Nanobody mutations against a Palleronia sediminis Hpt domain protein

The starting design is a 124-residue nanobody that sits with all three CDR loops against a mostly helical surface of its target, an Hpt domain-containing protein from Palleronia sediminis. All structures and binding outcomes here are computational estimates, and none has been measured.

Target sequence: MVWSEGRTGPTTMLIDESRLSTLISDVGADSLGELLDIFERETGQKIASLAACPPERLSAAYHFVKGSAQNLGLAELAALCRQAEHDAARGVIPDAARVRDCFHASFAALRARCD

Starting nanobody: QVQLQESGGGLVQAGGSLRLSCAASGRTFRIAIMGWFRQAPGKEREFVAAINWVLGFTYDADSVKGRFAISRDNAKNTVYLQMNSLKPEDTAVYYCAAALRFTRGKRISEYDYWGQGTQVTVSS

The two are predicted to dock like this:
């Protein structure tokens, strides 16, 4: 099977729909945009810094991204960051580009659903 | 509304520790930011720490960084301020506050609800 056919399976970016529905209900439409702006700014800055991050700080940096992703129901991003956090703690340099790409795709999908 | 009740204040020796609590009640699902402020006699109320209720991001004033830590327990609708290595200059009334808009929570004007305050006195 060609990888491109994977787009006929589960929806992109493994968003936890139950968590998203609860978040939208609890936060309210007026405040949700503000929350997403904060997430994009803070988490995006952390992700942008990963390439220059000293190896001894990488596990904590991925822990930060994992936590924020979990709170917004970005399941695929959280899973990638959980693995990266573990790998960095063992001295293995994680694939920051994969996490960056997942972040941008996940956030775009999340923003589109909240519009 | 939201009602806020602080507890845990008191008299403590310099170098000691205290943990403040702030229990929120009412329409707490609308809370976006919780924060701690303090006001010493003759001084303006100043920012201490804030936490984004949903994302868990925290922000600390430089004067308390490394000594104080804000945290939350969402199940109890409670925020805490752990205060370590207390100094006489930390003596103040400490106020819990809640904001309904997502910001970094560093400014008094961003907060919609306030507690009554709890006294912390640090003796030499």
């Amino acid at each position: 099977m060609v990888w491109s056919e994977g787009r006929t399976g589960p929806t992109t970016m493994l968003i936890d729909e139950s968590r998203l529905s609860t978040l939208i209900s609890d936060v309210g439409a007026d405040s949700l945009g503000e929350l997403l702006d904060i997430f994009e700014r803070e988490t995006g800055q952390k992700i942008a810094s990963l390439a220059a991050c000293p190896p001894e700080r990488l596990s904590a940096a991925y822990h930060f991204v994992k936590g924020s992703a979990q709170n917004l129901g970005l399941a695929e991003l959280a899973a990638l960051c959980r693995q990266a956090e573990h790998d960095a703690a063992r001295g293995v340099i994680p694939d920051a580009a994969r996490v960056r790409d997942c972040f941008h795709a996940s956030f775009a999908a999340l923003r589109a659903r909240c519009d | 509304q939201v009602q806020l009740q602080e507890s845990g204040g008191g008299l403590v020796q310099a170098g000691g520790s205290l943990r403040l609590s702030c229990a929120a009640s009412g329409r707490t699902f609308r809370i976006a930011i919780m924060g701690w402020f303090r006001q010493a006699p003759g001084k303006e109320r100043e920012f201490v720490a804030a936490i984004n209720w949903v994302l868990g991001f925290t922000y600390d004033a430089d004067s308390v960084k490394g000594r104080f830590a804000i945290s939350r327990d969402n199940a109890k609708n409670t925020v805490y301020l752990q205060m370590n290595s207390l100094k006489p200059e930390d003596t103040a009334v400490y106020y819990c506050a809640a904001a309904l808009r997502f910001t970094r929570g560093k400014r008094i004007s961003e907060y919609d609800y306030w507690g009554q305050g709890t006294q912390v006195t640090v003796s030499s």

Numbering runs sequentially along each chain and follows no antibody scheme. Mutations are always in the binder.

In CDR2, the binder's Val54, Leu55 and Phe57 cover a largely hydrophobic patch that includes the target's Leu35, Ile38, Phe39, Phe64 and Leu72, while its Tyr59 hydrogen bonds to the target's Glu42. CDR3 places Phe102 beside that patch and pairs Arg101 and Arg104 with the target's Glu34 and Glu42, respectively. CDR1 meets the target at Asp26 and Val27.

Mutant 1. Serine in place of Val54 is predicted to impair binding severely. In the starting design this valine rests against the target's Leu35, and its backbone hydrogen bonds to the target's Asn71. The mutant cannot be placed reliably, so its contacts are unknown, but a small polar side chain is likely a poor partner for leucine. Val54 stays.

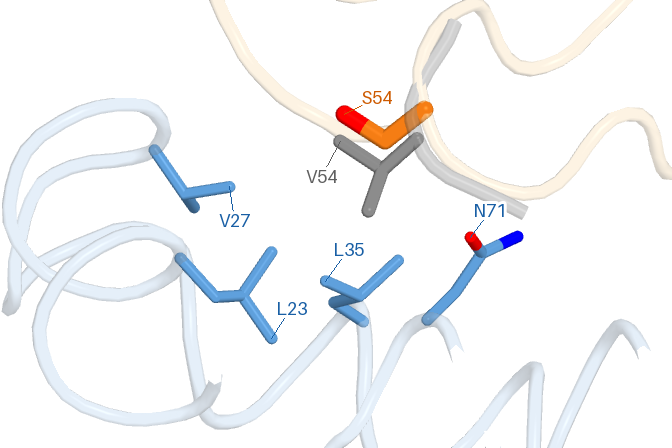
Serine in place of Val54 near the target's Leu23, Val27, Leu35 and Asn71, with the old side chain gray, the new one orange and target residues blue. Here and below, any dashes link polar atoms that lie close in one sampled model; the description keeps to bonds found in a majority of the models.

Mutant 2. With tyrosine in place of Arg30, aspartate in place of Tyr59 and histidine in place of Arg104, the nanobody is predicted to be a much looser binder than the best design so far. No dependable pose emerges. Arg30 normally hydrogen bonds to the backbone of the target's Val27, and the other two residues engage the target's Glu42. Adding an acid near that glutamate while removing a positive charge plausibly hurts, though no one mutation can be blamed. None is kept.

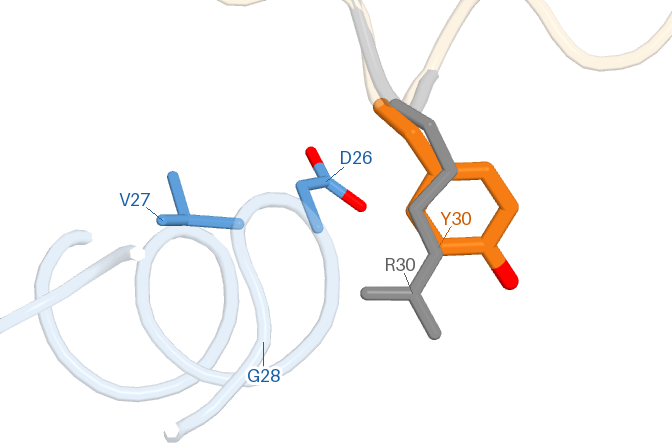
Tyrosine in place of Arg30, laid onto the earlier pose beside the target's Asp26, Val27 and Gly28.

Mutant 3. Versus the best design so far, the mutant with serine in place of Asn52, tyrosine in place of Phe57 and isoleucine in place of Phe102 is expected to be by far the weaker binder. Asn52 only grazes the target, but Phe57 lies against the target's Ile38, Glu42, Phe64 and Ser68, and Phe102 against its Ser31, Leu35 and Ile38. Adding a hydroxyl to one ring and removing the other ring may spoil this packing, although the new pose is too uncertain to tell. All three are dropped.

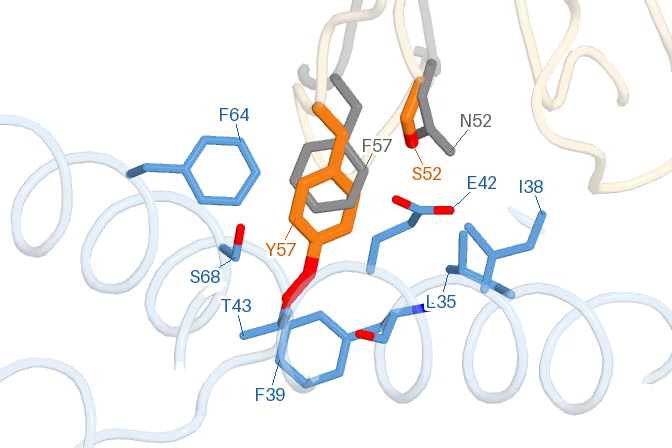
Tyrosine in place of Phe57 and serine in place of Asn52, with the target's Leu35, Ile38, Glu42 and Phe64.

Mutant 4. For tyrosine in place of Arg30, arginine in place of Tyr59 and methionine in place of Phe102, predicted binding is much lower. Again the model finds no convincing arrangement. The replaced side chains supply hydrogen bonds to the target's Val27 and Glu42 and a flat ring against its Leu35. Arginine could in principle pair with Glu42, but a complementary charge evidently does not rescue this combination. The starting design stands.

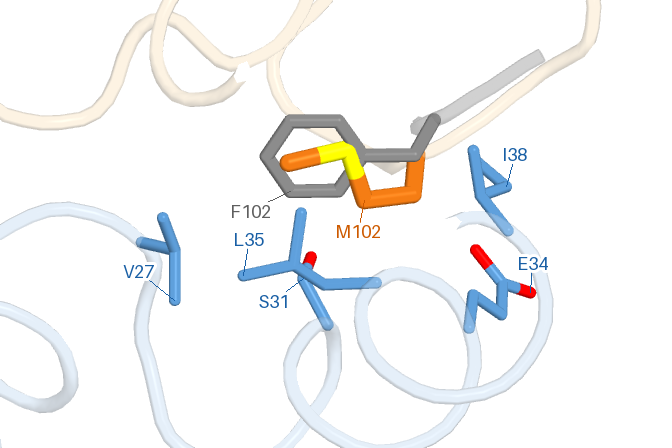
Methionine in place of Phe102, with the target's Ser31, Glu34, Leu35 and Ile38.

Mutant 5. Serine in place of Gly56, set against the best design so far, gives the predicted binding advantage to the mutant. Both residues only brush the target's Asn71, so contacts do not explain the gain. Serine allows fewer backbone conformations than glycine and may steady CDR2. Ser56 is carried forward.

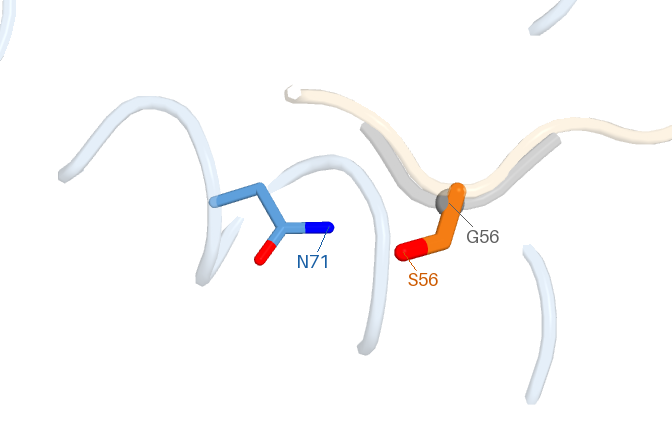
Serine in place of Gly56, next to the target's Asn71.

Mutant 6. With asparagine in place of Val54 and tyrosine in place of Leu55, the modelled hold on the target loosens. The nanobody also shifts to a different pose. Val54 and Leu55 previously shared the target's Leu35, with Leu55 also reaching its Phe39 and Leu72. Now Asn54 hydrogen bonds to the backbone of the target's Asn71, and Tyr55 lies against its Asp26. The more polar pair seems unable to occupy the hydrophobic patch, and neither is kept.

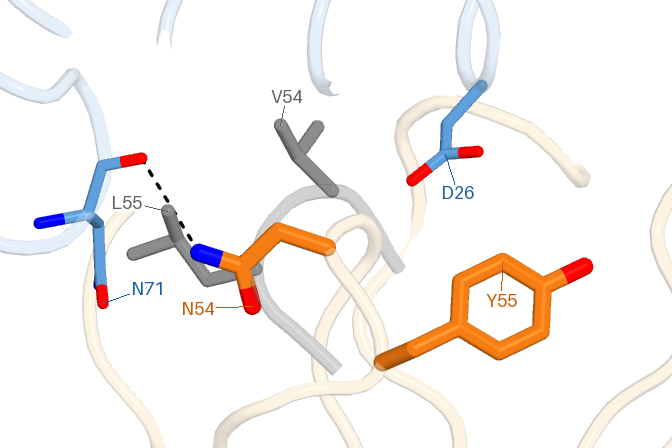
Tyrosine in place of Leu55 and asparagine in place of Val54, with the old binder laid onto the new pose by the target's Asp26 and Asn71.

Mutant 7. Glutamine in place of Phe29, together with glycine in place of Ala32, is predicted to improve binding. Position 29 makes only glancing contact with the target's Asp26 before and after, and position 32 has no consistent partner. The binder's Arg30, however, now packs against the target's Val27, which suggests that CDR1 settles differently. Both mutations are carried forward, with their separate contributions unknown.

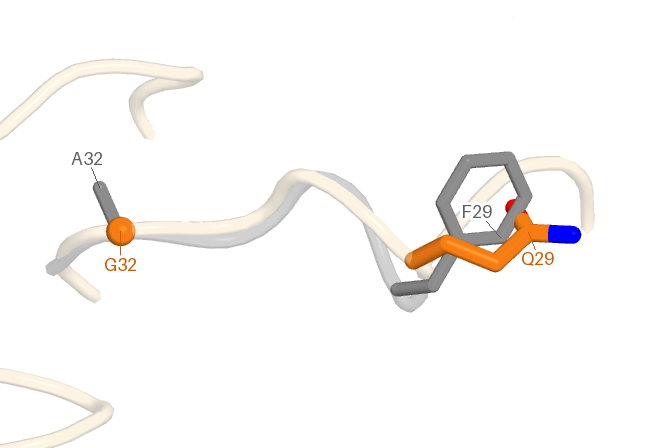
Glutamine in place of Phe29 and glycine in place of Ala32, with no target residue near enough to draw.

Mutant 8. Phenylalanine in place of Leu55 and serine in place of Thr103 yield what is expected to be a looser binder than the best design so far. The ring keeps leucine's contacts with the target's Leu35, Phe39 and Leu72 and adds Ser68 and Asn71, but the backbone hydrogen bond to Asn71 disappears. Position 103 hardly reaches the target's Ile38 either way. Leucine's shape may simply fit better, even though it touches less. Both mutations are dropped.

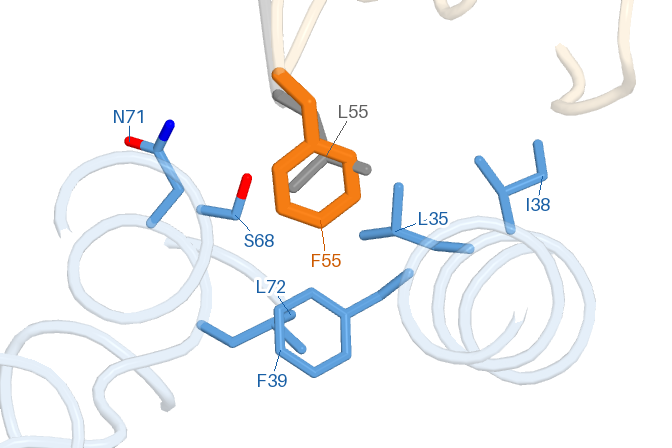
Phenylalanine in place of Leu55, among the target's Leu35, Phe39, Ser68, Asn71 and Leu72.

Mutant 9. Compared with the best design so far, the mutant with leucine in place of Asn52 and isoleucine in place of Val54 is computed to be about as good a binder. Leu52 rests on the target's Ile38, which asparagine scarcely reached. Ile54 extends beyond the target's Leu35 to Leu23 and Val27, and its backbone hydrogen bonds to the target's Asn71. The added hydrophobic contact brings no evident gain, and the pair is not adopted.

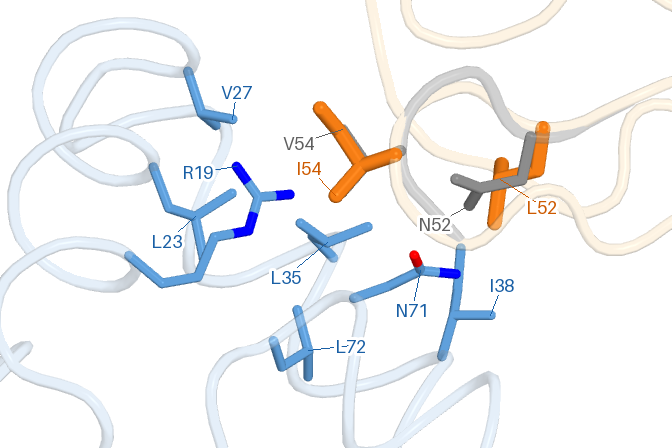
Isoleucine in place of Val54 and leucine in place of Asn52, with the target's Leu23, Val27, Leu35 and Ile38.

Mutant 10. For isoleucine in place of Val54 alone, predicted binding is essentially steady. It makes the same wider contacts with the target's Leu23, Val27 and Leu35 and the same backbone bond to Asn71. The site appears to accept either branched hydrophobic residue, in contrast to serine. Val54 stays.

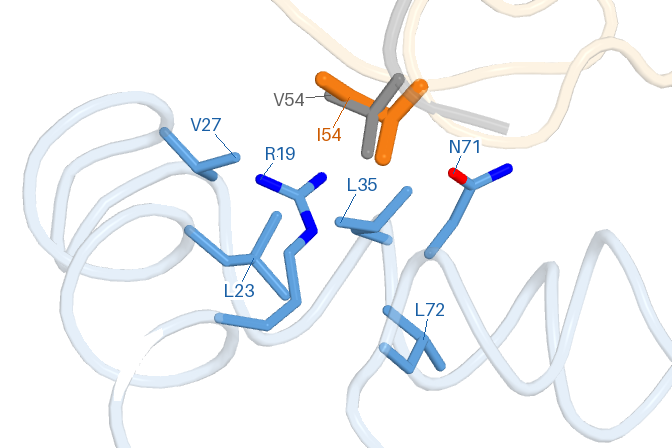
Isoleucine in place of Val54, with the target's Leu23, Val27, Leu35 and Asn71.

Mutant 11. Leucine in place of Asn52 and asparagine in place of Phe57, matched against the best design so far, come out roughly tied in predicted binding. Leu52 again meets the target's Ile38. Asn57 gives up the ring's packing on the target's Ile38 and Ser68, but keeps Phe64 and hydrogen bonds to Glu42. The binder's Val54 and Leu55 pick up the target's Asn71 and Ser68, respectively. These gains may offset the lost ring. Neither mutation is adopted.

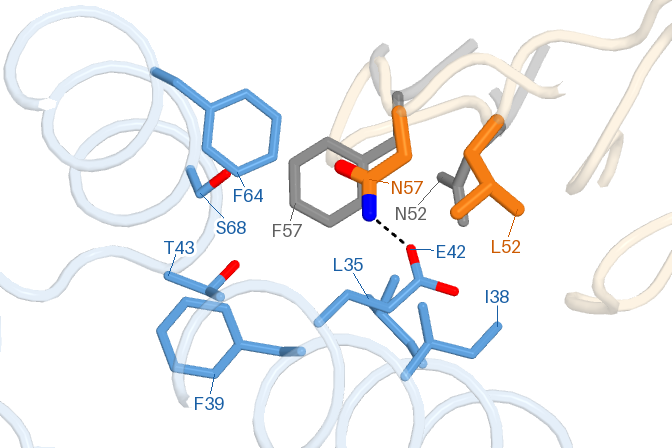
Asparagine in place of Phe57 and leucine in place of Asn52, with the target's Ile38, Glu42, Phe64 and Ser68.

Mutant 12. With asparagine in place of Ser56, isoleucine in place of Tyr59 and tyrosine in place of Phe102, the computed hold on the target loosens greatly. Asn56 remains marginal, and Tyr102 reproduces phenylalanine's contacts with the target's Val27, Ser31, Glu34 and Leu35. Ile59, which has no hydroxyl, loses both the hydrogen bond and the packing with the target's Glu42. That loss is the likeliest cause, though it is not tested alone. The binder's Arg30 regains its bond to the Val27 backbone, but the mutant is discarded.

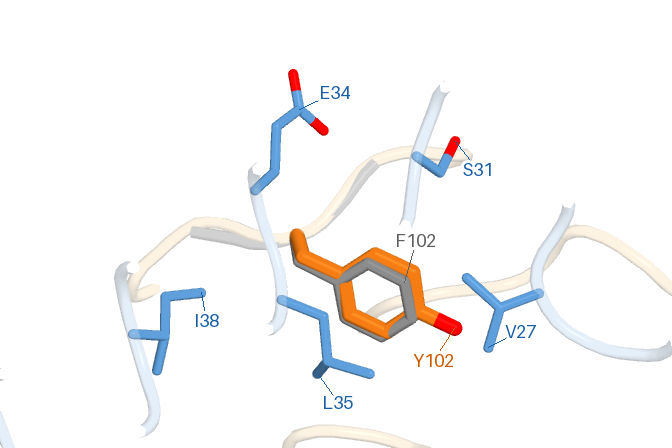
Tyrosine in place of Phe102, with the target's Val27, Ser31, Glu34 and Leu35.

Mutant 13. Histidine in place of Arg30, along with methionine in place of Leu55, is expected to impair binding. The shorter histidine only skims the target's Val27, where arginine packed. Met55 behaves like Phe55, adding the target's Ser68 and Asn71 to its packing while losing the backbone hydrogen bond. Either change could be responsible, and a new contact between the binder's Phe57 and the target's Phe39 does not appear to compensate. Both are dropped.

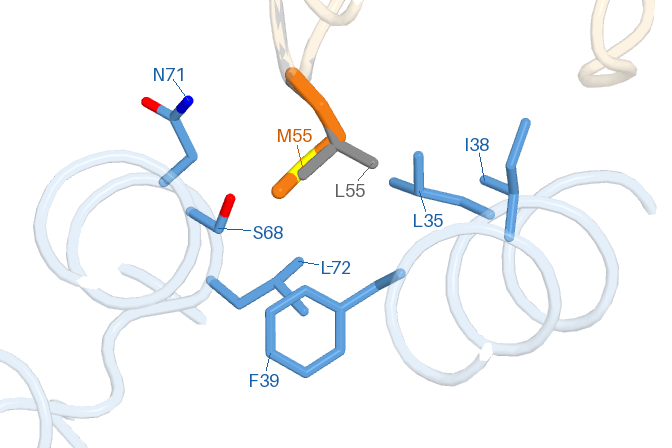
Methionine in place of Leu55, among the target's Leu35, Phe39, Ser68, Asn71 and Leu72.

Mutant 14. The mutations are isoleucine in place of Asn52, leucine in place of Phe57 and aspartate in place of Arg104, and the result is predicted to bind far more loosely than the best design so far. Ile52 meets the target's Ile38, Leu57 retains only its Glu42 and Phe64, and the binder's Leu55 gains a backbone bond to the target's Ser68. Asp104 escapes arginine's like-charge approach to the target's Arg41 but forfeits the salt bridge to Glu42. Since positions 52 and 57 tolerated change in mutant 11, the charge reversal is the main suspect. None is kept.

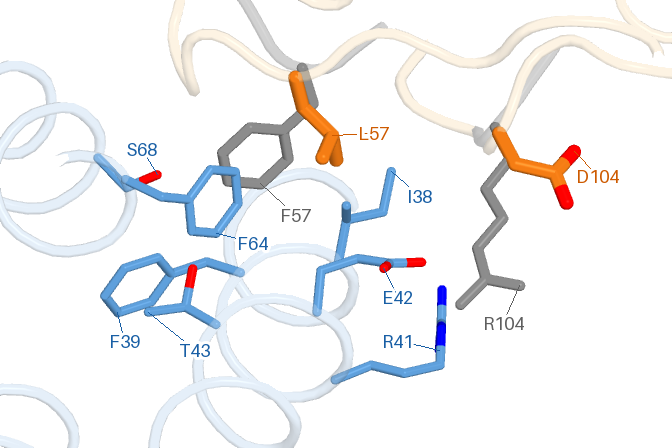
Leucine in place of Phe57 and aspartate in place of Arg104, with the target's Ile38, Arg41, Glu42 and Phe64.

Mutant 15. Versus the best design so far, the mutant with leucine in place of Asn52 and isoleucine in place of Lys106 is modelled as a comparable binder. Neither residue at 106 makes lasting contact with the target. Leu52 once more leans on the target's Ile38 without apparent benefit, so the design is left unchanged.

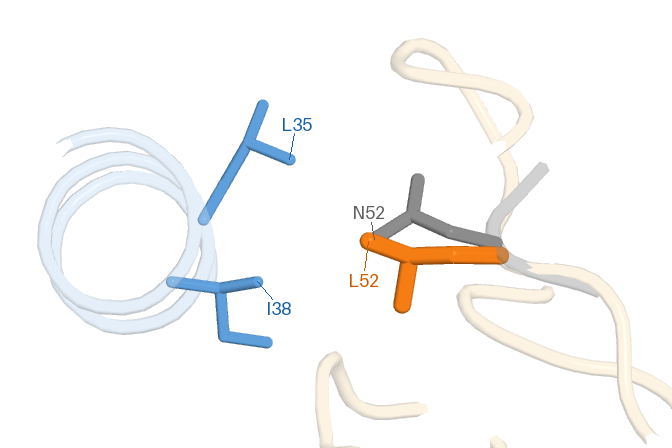
Leucine in place of Asn52, beside the target's Leu35 and Ile38.

Mutant 16. For isoleucine in place of Val54, asparagine in place of Phe57 and phenylalanine in place of Leu100, predicted binding is higher. Ile54 again spans the target's Leu23, Val27 and Leu35, and Asn57 trades the ring's packing for a hydrogen bond to the target's Glu42. Phe100 forms a backbone hydrogen bond to the target's Ser31, which leucine hardly touched. The binder's Gln29, Arg30 and Leu55 also gain contacts, with the target's Asp26, Val27 backbone and Ile38, respectively. The first two mutations appeared earlier in neutral mutants, so the gain may come from Phe100 or from the combination. All three are kept.

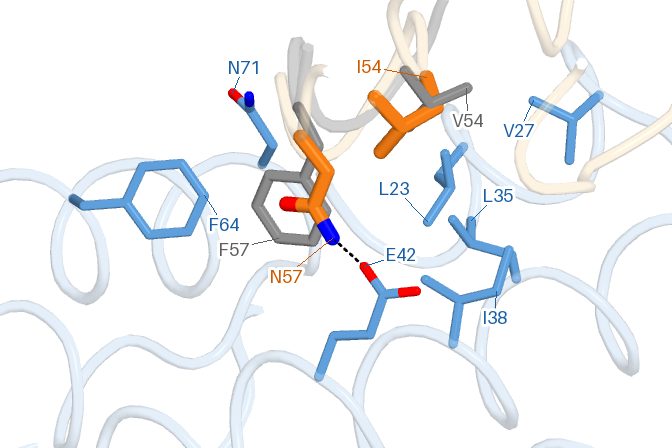
Isoleucine in place of Val54 and asparagine in place of Phe57, with the target's Leu23, Val27, Leu35 and Glu42.

Mutant 16 is the best design overall, carrying Gln29, Gly32, Ile54, Ser56, Asn57 and Phe100. Its interface is modelled with confidence, and it is predicted to bind far better than the starting design.

Final nanobody: QVQLQESGGGLVQAGGSLRLSCAASGRTQRIGIMGWFRQAPGKEREFVAAINWILSNTYDADSVKGRFAISRDNAKNTVYLQMNSLKPEDTAVYYCAAAFRFTRGKRISEYDYWGQGTQVTVSS

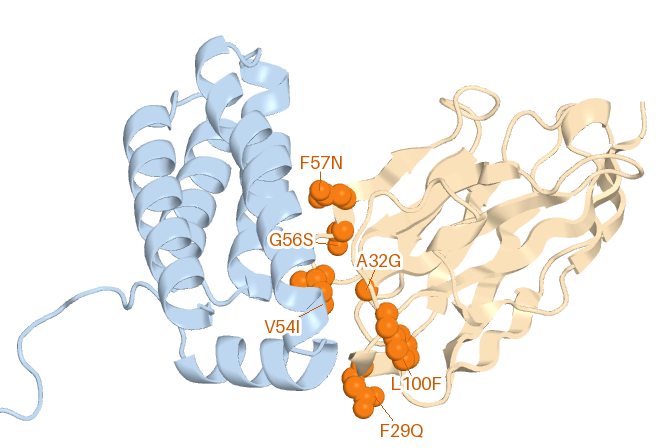
The final complex, with the target pale blue, the binder pale orange and side chains that differ from the start as orange spheres.

The predictions favor a hydrophobic center over the target's Leu35, supplied by valine or isoleucine at binder position 54, leucine at 55 and phenylalanine at 102. Around it, they favor polar partners for the target's acids: Tyr59 and Arg104 for Glu42, Arg101 for Glu34, and Arg30, which in the final design holds Val27 and forms a salt bridge with the target's Asp30. Position 57 can either pack with phenylalanine or bond to Glu42 with asparagine. Serine is favored at 56, and Gln29 with Gly32 as a pair, although they touch the target little.

The predictions argue against polar residues at 54, replacing Leu55, and losing the Tyr59 or Arg104 interactions with Glu42, though most of this evidence comes from combined mutations. Extra hydrophobic contact alone, as at position 52, brings no predicted gain.